The target is a glutaredoxin domain-containing protein from Bacillota.

Target sequence: MKKVIIYTQETCPPCHAEKLWFNENGIEYEERDIRKNDQYLQELIELGAAATPATIIQAENSEEVILGFDQAKLAQVLGV

Starting antibody Fv, with each chain numbered sequentially (H: marks heavy, L: light, and target residues have no prefix): VH: QVQLVQSGAEVKKPGASVKVSCKASGYNFKKNDIHWVRQAPGQGLEWMGNINNVLGFTNYAEKFKNRVTMTRDTSISTAYMELSRLRSDDTAVYYCARDEVDLGLDYWGQGTLVTVSS VL: DIVMTQSPLSLPVTPGEPASISCRSSQNLLNVDGNTNLEWYLQKPGQSPQLLIYKVSNRFSGVPDRFSGSGSGTDFTLKISRVEAEDVGVYYCFQIHISGLTFGQGTKVEIK

Folding the sequences together gives this model.
């Protein structure tokens, strides 16, 4: 079972686009708003991300980090 | 008390660039994003873009994305907006504004008049 | 791009009377998280803009309760229950959505 985490903020149009894409494809996700929790901002920095959105997809034996709303890569990793 | 103090008025010729500064005080500069908004004489407000002060990533309005660069220097709590290849219709007052989480643009700079004339 | 259309563009008012300003978006502003990021700003003569209302209907700190916001989807309204002389200026709606961030064209409120 894959766990999907997205790092976001409200003033981020591509963040809204990615969340819409998740909903349209039936993908459940955990949202981490970097403006509402300093720990989430620290997590984003530790991922080496320079922007939002950033997405972590975790499976039993793998973890993928996808920077930006990369729809092609998200579809590939999530099997959609 | 939160303040955003902008650099002074500028007069530029078409084709030049301008860099406006916005110095923040009275809060933790890294905690809030900075937005840039302009207003041509007698016209309405036009959103140009924003910058995350910690990481430096930006989101630009499509109209400006090929001519605008937003940066910051966290060591002096200052945000910058640079607009290149100026045209006469870039004459405007340029504002910086602080984005407070779950609210909006709660504090604004005093504005910087940029005049572009031949 | 979402177009925000305000009406009226000019609103002469008598002090003590109500005023109402409409803001209509070209697309539904409901975000996937159930929020609508629709804000109202006032720019008084010679001043920088100031925040009045956020997320459709919430008054910013220090904003008098004669100001109220309402609406959903594509149609939003700012009301002033009893206009005072200090309320003159240009009112702007502002939105944050999947298609970007945009201001309405403004509504100038002035005493007639």
């Amino acid at each position: 079972m894959k766990k999907v985490i997205i790092y976001t903020q409200e003033t981020c149009p591509p963040c809204h686009a990615e969340k819409l894409w998740f909903n349209e494809n039936g993908i459940e996700y955990e949202e981490r708003d970097i403006r509402k929790n300093d720990q989430y901002l620290q997590e984003l920095i530790e991922l080496g991300a320079a922007a939002t959105p950033a997405t972590i997809i975790q499976a039993e034996n793998s973890e993928e980090v996808i920077l930006g709303f990369d729809q092609a890569k998200l579809a590939q990793v999530l099997g959609v | 008390q939160v303040q955003l103090v902008q650099s002074g008025a500028e007069v530029k010729k078409p084709g030049a660039s301008v860099k406006v500064s916005c110095k923040a005080s009275g809060y933790n500069f890294k905690k809030n994003d900075i937005h840039w908004v302009r207003q041509a004489p007698g016209q309405g407000l036009e959103w140009m873009g924003n910058i995350n002060n910690v990481l430096g990533f930006t989101n630009y309005a499509e109209k400006f994305k090929n001519r605008v660069t937003m940066t910051r220097d966290t060591s002096i709590s200052t945000a910058y907006m640079e607009l290149s290849r100026l045209r006469s219709d870039d004459t405007a007052v340029y504002y910086c504004a602080r984005d407070e989480v779950d609210l909006g643009l709660d504090y604004w700079g005093q504005g910087t008049l940029v005049t572009v004339s031949s | 791009d979402i177009v925000m259309t305000q009406s009226p563009l000019s609103l002469p008012v008598t002090p003590g009377e109500p005023a109402s300003i409409s803001c209509r978006s070209s697309q539904n502003l409901l975000n996937v998280d159930g929020n609508t990021n629709l804000e109202w700003y006032l720019q008084k003569p010679g001043q920088s803009p100031q925040l009045l209302i956020y997320k459709v209907s919430n008054r910013f700190s220090g904003v008098p309760d004669r100001f109220s916001g309402s609406g959903s989807g594509t149609d939003f309204t700012l009301k002033i229950s009893r206009v005072e002389a200090e309320d003159v200026g240009v009112y702007y709606c502002f939105q944050i959505h999947i298609s970007g961030l945009t201001f309405g064209q403004g509504t100038k409120v002035e005493i007639k």

All structures and outcomes here are computed predictions, and none has been confirmed by experiment.

## Round 1

Problem: H:D33 in CDR-H1 forms a salt bridge with the target's R35. What happens when H:D33→N removes the charge?

Solution: The mutation is predicted to be helpful and enters the running best. The asparagine hydrogen-bonds to Q9, H:N50 and H:D99 gain hydrogen bonds to T11, and L:V32 reaches N23. These contacts probably outweigh the lost salt bridge.

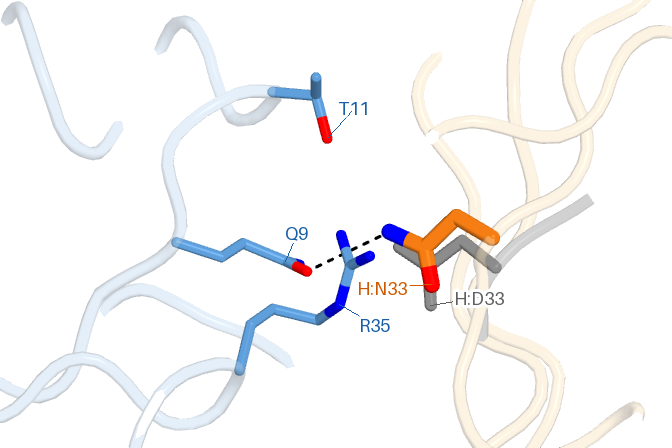
H:D33→N, with the old side chain gray, the new one orange, and target residues Q9, T11 and R35 blue. In every panel, a dashed line is a polar contact in that particular model; the text counts only contacts that most of the models share.

## Round 2

Problem: H:D99 in CDR-H3 pairs with the charge of R35 and hydrogen-bonds to both R35 and T11. Can threonine stand in, through H:D99→T?

Solution: The variant falls far behind in the prediction and is dropped. It cannot be placed reliably on the target, plausibly because neutral threonine gives up the salt bridge.

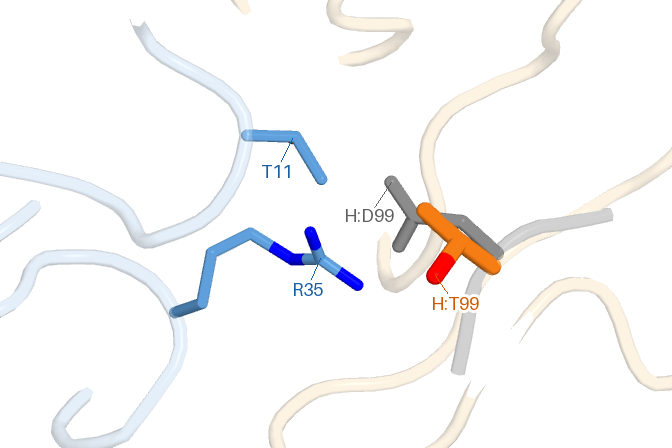
H:D99→T laid onto the earlier pose, beside T11 and R35.

## Round 3

Problem: L:K55 in CDR-L2 only grazes E10. Does L:K55→N matter?

Solution: It is predicted to be harmless but no gain, so lysine stays. Asparagine makes no lasting target contact, suggesting that this position contributes little.

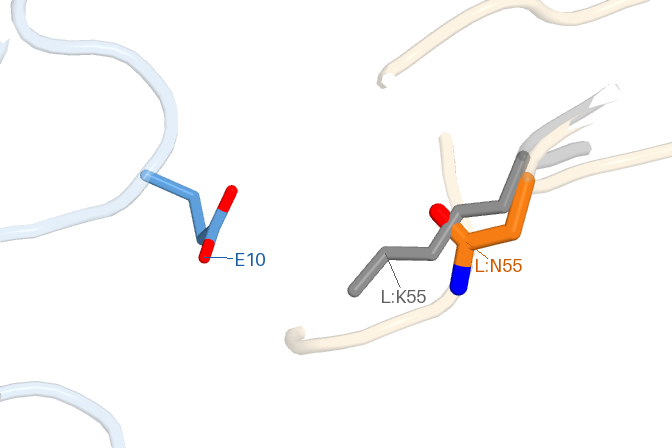
L:K55→N, shown with E10.

## Round 4

Problem: H:F57 in CDR-H2 lies against Q9, A50, A51 and T52. How does H:F57→I fare?

Solution: It comes out far ahead in the prediction and becomes the running best. Isoleucine keeps only the alanine contacts, while H:N52 gains a hydrogen bond to Q9, H:L55 reaches L44 and H:N33 meets R35. The smaller side chain may let its neighbours settle closer.

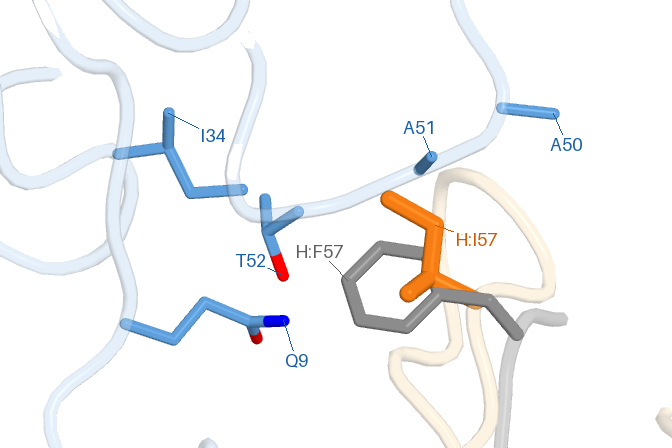
H:F57→I among Q9, I34, A50, A51 and T52.

## Round 5

Problem: H:V54 in CDR-H2 rests on L41. What does the extra carbon of H:V54→L do?

Solution: The variant is predicted to bind more weakly, and valine remains. Leucine still touches L41, but H:L55 loses L44, so the added bulk may nudge the loop out of position.

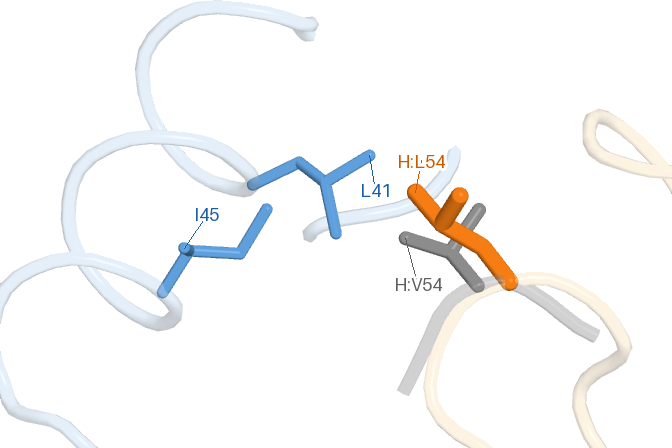
H:V54→L near L41 and I45.

## Round 6

Problem: H:D99 still bonds to T11 and R35. What if H:D99→L puts a hydrophobic side chain there?

Solution: This is predicted to be very harmful and is discarded. No dependable binding arrangement emerges. As with threonine, the likely cause is the missing carboxylate beside R35.

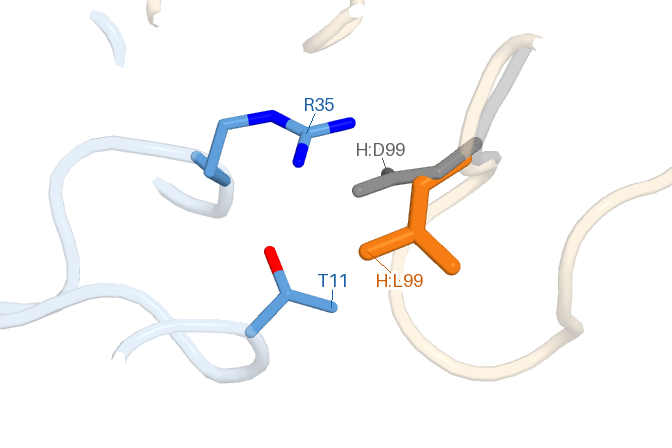
H:D99→L superimposed on the earlier pose, with T11 and R35.

## Round 7

Problem: H:L55 in CDR-H2 nestles against L41, L44 and I45, and L:N37 in CDR-L1 hydrogen-bonds to E10. What follows from H:L55→Y with L:N37→E?

Solution: The pair lands far behind in the prediction and is not kept. The modelled complex is uncertain. Tyrosine could crowd the hydrophobic patch and glutamate could repel E10, but their effects cannot be separated.

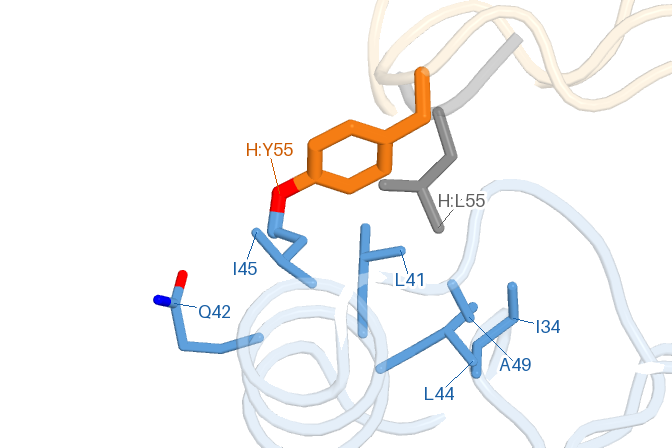
H:L55→Y facing L41, L44, I45 and their neighbours.

## Round 8

Problem: L:I96 in CDR-L3 touches T11, next to the acidic E10. How does L:I96→K do?

Solution: Much weaker binding is predicted, so isoleucine stays. The antibody finds no convincing placement. Burying a charge where a nonpolar side chain sat may cost more than any attraction to E10 repays.

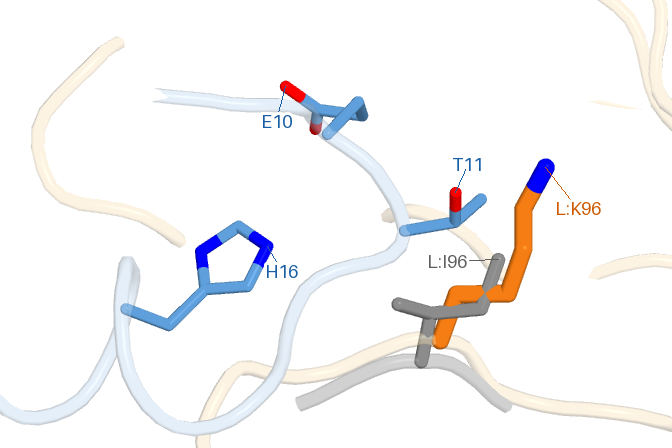
L:I96→K laid onto the earlier pose, near E10, T11 and H16.

## Round 9

Problem: H:N33 hydrogen-bonds to Q9 and leans on R35. What is the effect of H:N33→W?

Solution: The mutation is predicted to be very harmful and is set aside. There is no trustworthy model of its contacts, though tryptophan is probably too large for this polar site.

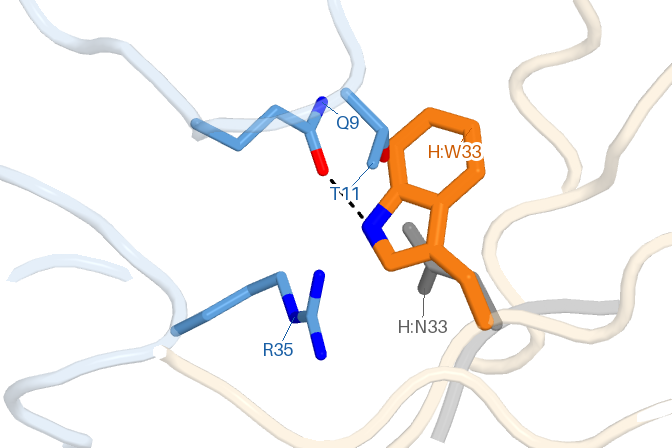
H:N33→W with Q9, T11 and R35.

## Round 10

Problem: H:I57 touches A50 and A51, H:D99 bonds to T11 and R35, and L:L101 in CDR-L3 meets P13. How do H:I57→F, H:D99→E and L:L101→M fare together?

Solution: They come out behind in the prediction, and the running best stands. Glutamate preserves the R35 salt bridge and methionine adds T11, but the contacts gained in round 4 vanish. That points toward the returning phenylalanine, without isolating it.

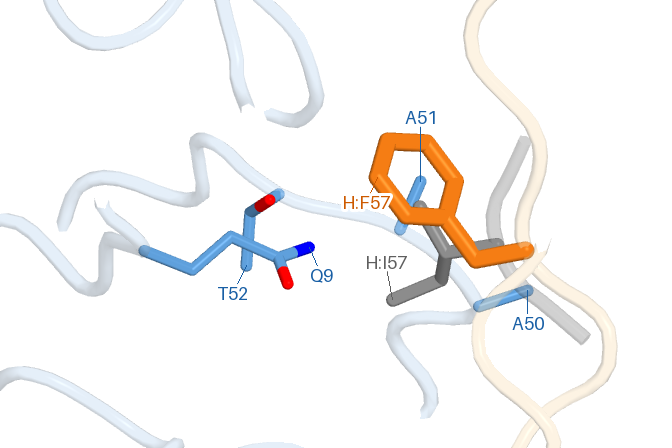
H:I57→F beside Q9, A50, A51 and T52.

## Round 11

Problem: H:N33 contacts Q9 and R35, H:I57 covers A50 and A51, and L:G100 in CDR-L3 brushes P13. What comes of H:N33→D, H:I57→F and L:G100→S?

Solution: The combination is predicted to bind far more weakly and is dropped. Its position on the target is unresolved. Undoing two helpful mutations probably contributes, and serine may also disturb a loop that relies on glycine's flexibility.

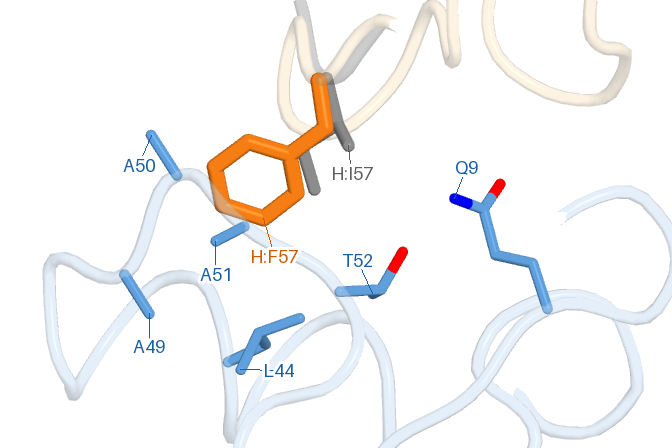
H:I57→F overlaid on the earlier pose, with Q9, L44 and A49 to T52.

## Round 12

Problem: H:N50 in CDR-H2 hydrogen-bonds to the backbone of T11, and L:L101 sits against P13. What do H:N50→Y and L:L101→Y bring?

Solution: The prediction puts this variant far behind, so neither is kept. No reliable complex forms in the model, perhaps because one or both rings lack room near T11 and P13.

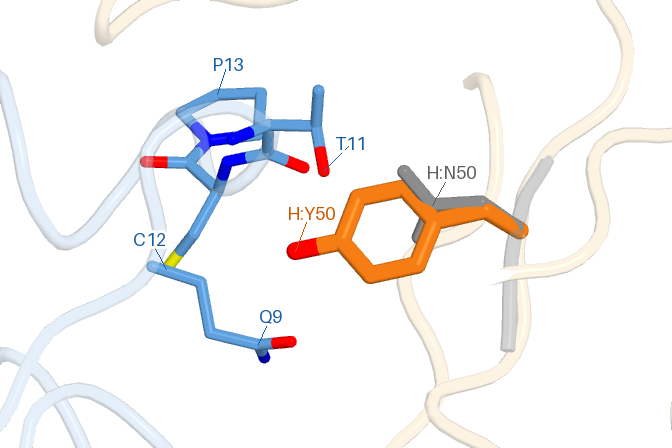
H:N50→Y laid onto the earlier pose, by Q9, T11, C12 and P13.

## Round 13

Problem: H:K31 in CDR-H1 forms a salt bridge with D38, H:L55 touches L41, L44 and I45, and L:I98 in CDR-L3 touches the target's H16, A17 and L20. How do H:K31→I, H:L55→Y and L:I98→T perform?

Solution: Together they are predicted to be very harmful and are discarded. The mutated positions lose D38, L44 and L20 respectively, H:N52 loses its bond to Q9, and L:N37 sits less snugly against E10. Any of these losses could contribute.

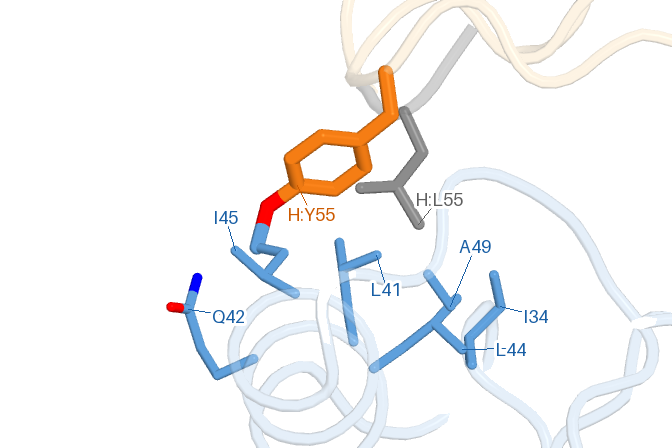
H:L55→Y amid I34, L41, L44 and I45.

## Round 14

Problem: H:N52 in CDR-H2 hydrogen-bonds to Q9, while L:I98 spans H16, A17 and L20. What happens with H:N52→F and L:I98→A?

Solution: The pair is predicted to bind more tightly and becomes the running best. Phenylalanine lies against Q9, I34, R35 and L41, while alanine gives up L20. H:K31 gains a backbone hydrogen bond with R35, H:N33 trades its R35 contact for a bond to T11, and L:N31 meets H16. The ring may fill a hollow, or alanine may let the light chain settle closer.

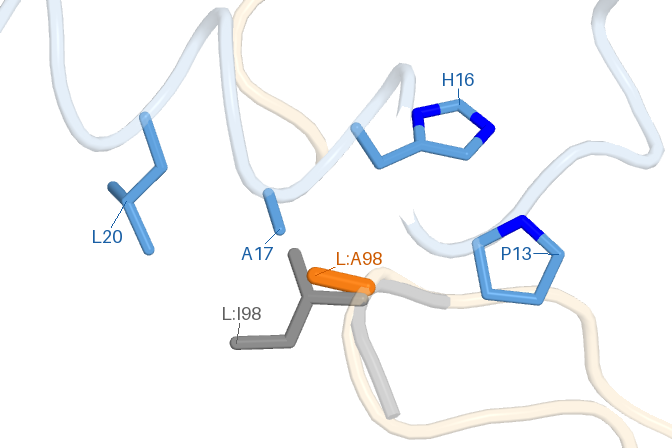
L:I98→A next to P13, H16, A17 and L20.

## Round 15

Problem: H:N32 in CDR-H1 skims R35, H:N33 hydrogen-bonds to Q9 and T11, and L:N37 bonds to E10. What results from H:N32→E, H:N33→E and L:N37→L?

Solution: The variant comes out ahead in the prediction, and all three are carried forward. Both glutamates form salt bridges with R35, H:E33 retains the bonds to Q9 and T11, and L:L37 touches E10 without a hydrogen bond. H:K31 loses its bond to R35, and H:D99 its bond to T11. Glutamate's length may let H:E33 combine charge pairing and hydrogen bonding as the original aspartate did not, though no single mutation can take the credit.

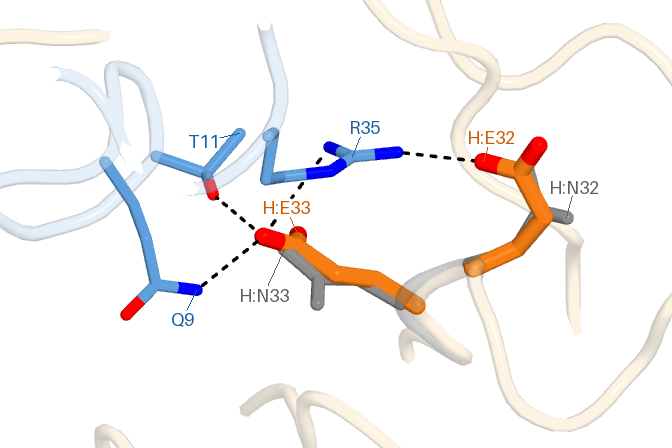
H:N33→E and H:N32→E with Q9, T11 and R35.

## Round 16

Problem: H:F52 contacts Q9, I34, R35 and L41. What does H:F52→Q change?

Solution: The prediction is about level, and phenylalanine stays. Glutamine touches only Q9, while H:V54 gains I45. The ring therefore seems dispensable here, a caution against crediting it alone for round 14.

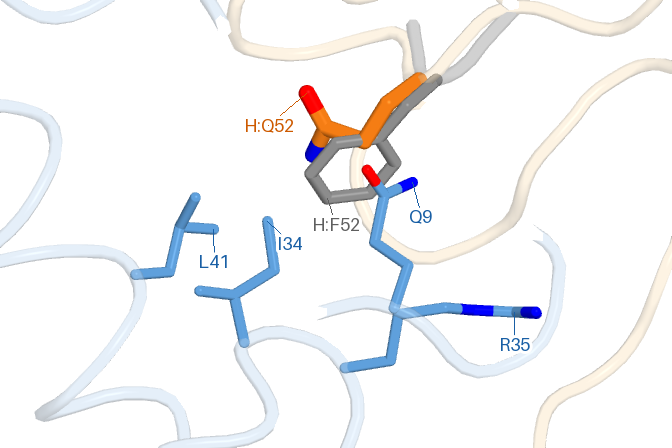
H:F52→Q among Q9, I34, R35 and L41.

## Round 17

Problem: L:N35 in CDR-L1 makes glancing contact with E10. How does L:N35→S fare?

Solution: It is predicted to be harmless, with no clear benefit, and is not adopted. Serine has no stable target contact, and a new salt bridge between L:K55 and E10 apparently adds little.

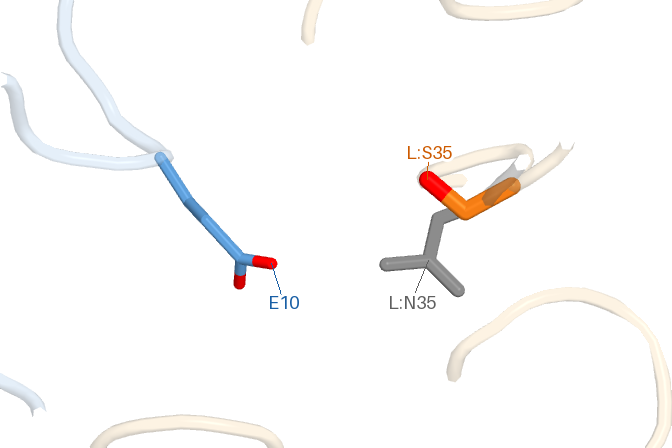
L:N35→S, shown with E10.

## The overall best

The design from round 15 is the overall best, far ahead of the start in the prediction. It carries H:N32→E, H:D33→E, H:N52→F, H:F57→I, L:N37→L and L:I98→A.

Final sequence: VH: QVQLVQSGAEVKKPGASVKVSCKASGYNFKKEEIHWVRQAPGQGLEWMGNIFNVLGITNYAEKFKNRVTMTRDTSISTAYMELSRLRSDDTAVYYCARDEVDLGLDYWGQGTLVTVSS VL: DIVMTQSPLSLPVTPGEPASISCRSSQNLLNVDGNTLLEWYLQKPGQSPQLLIYKVSNRFSGVPDRFSGSGSGTDFTLKISRVEAEDVGVYYCFQIHASGLTFGQGTKVEIK

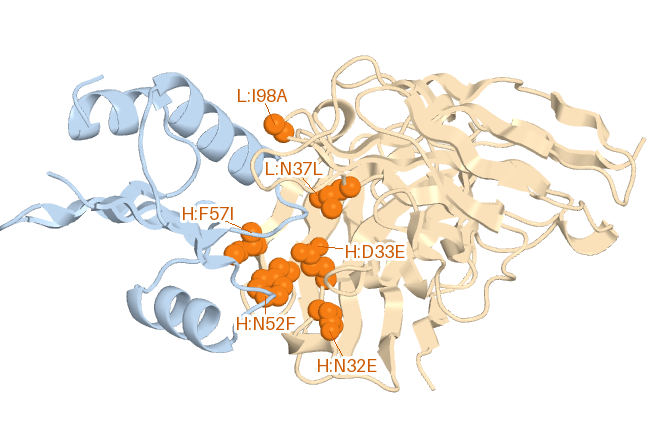
The final complex, with the target pale blue, the binder pale orange and side chains that differ from the start as orange spheres.

## What this target wants

The predictions favor acidic side chains around R35, supplied by H:E32, H:E33 and H:D99, together with hydrogen bonds to Q9 and T11. The evidence is strongest for H:D99, where both uncharged replacements fall far behind. Charge alone seems insufficient, since asparagine outperforms aspartate at H:33.

Against L41, L44, I45, A50 and A51, they favor closely fitted aliphatic residues: H:V54, H:L55 and H:I57. The best design also keeps nonpolar L:I96 against T11 and L:L101 against P13, with H:N50 bonded to T11 and H:K31 paired with D38. H:52, L:35 and L:55 each tolerate a polar substitution.

The predictions argue against extra bulk, namely tryptophan at H:33, leucine at H:54 and phenylalanine at H:57, and against lysine at L:96. Tyrosines at H:50, H:55 and L:101 also look unfavorable, although they appear only alongside other mutations.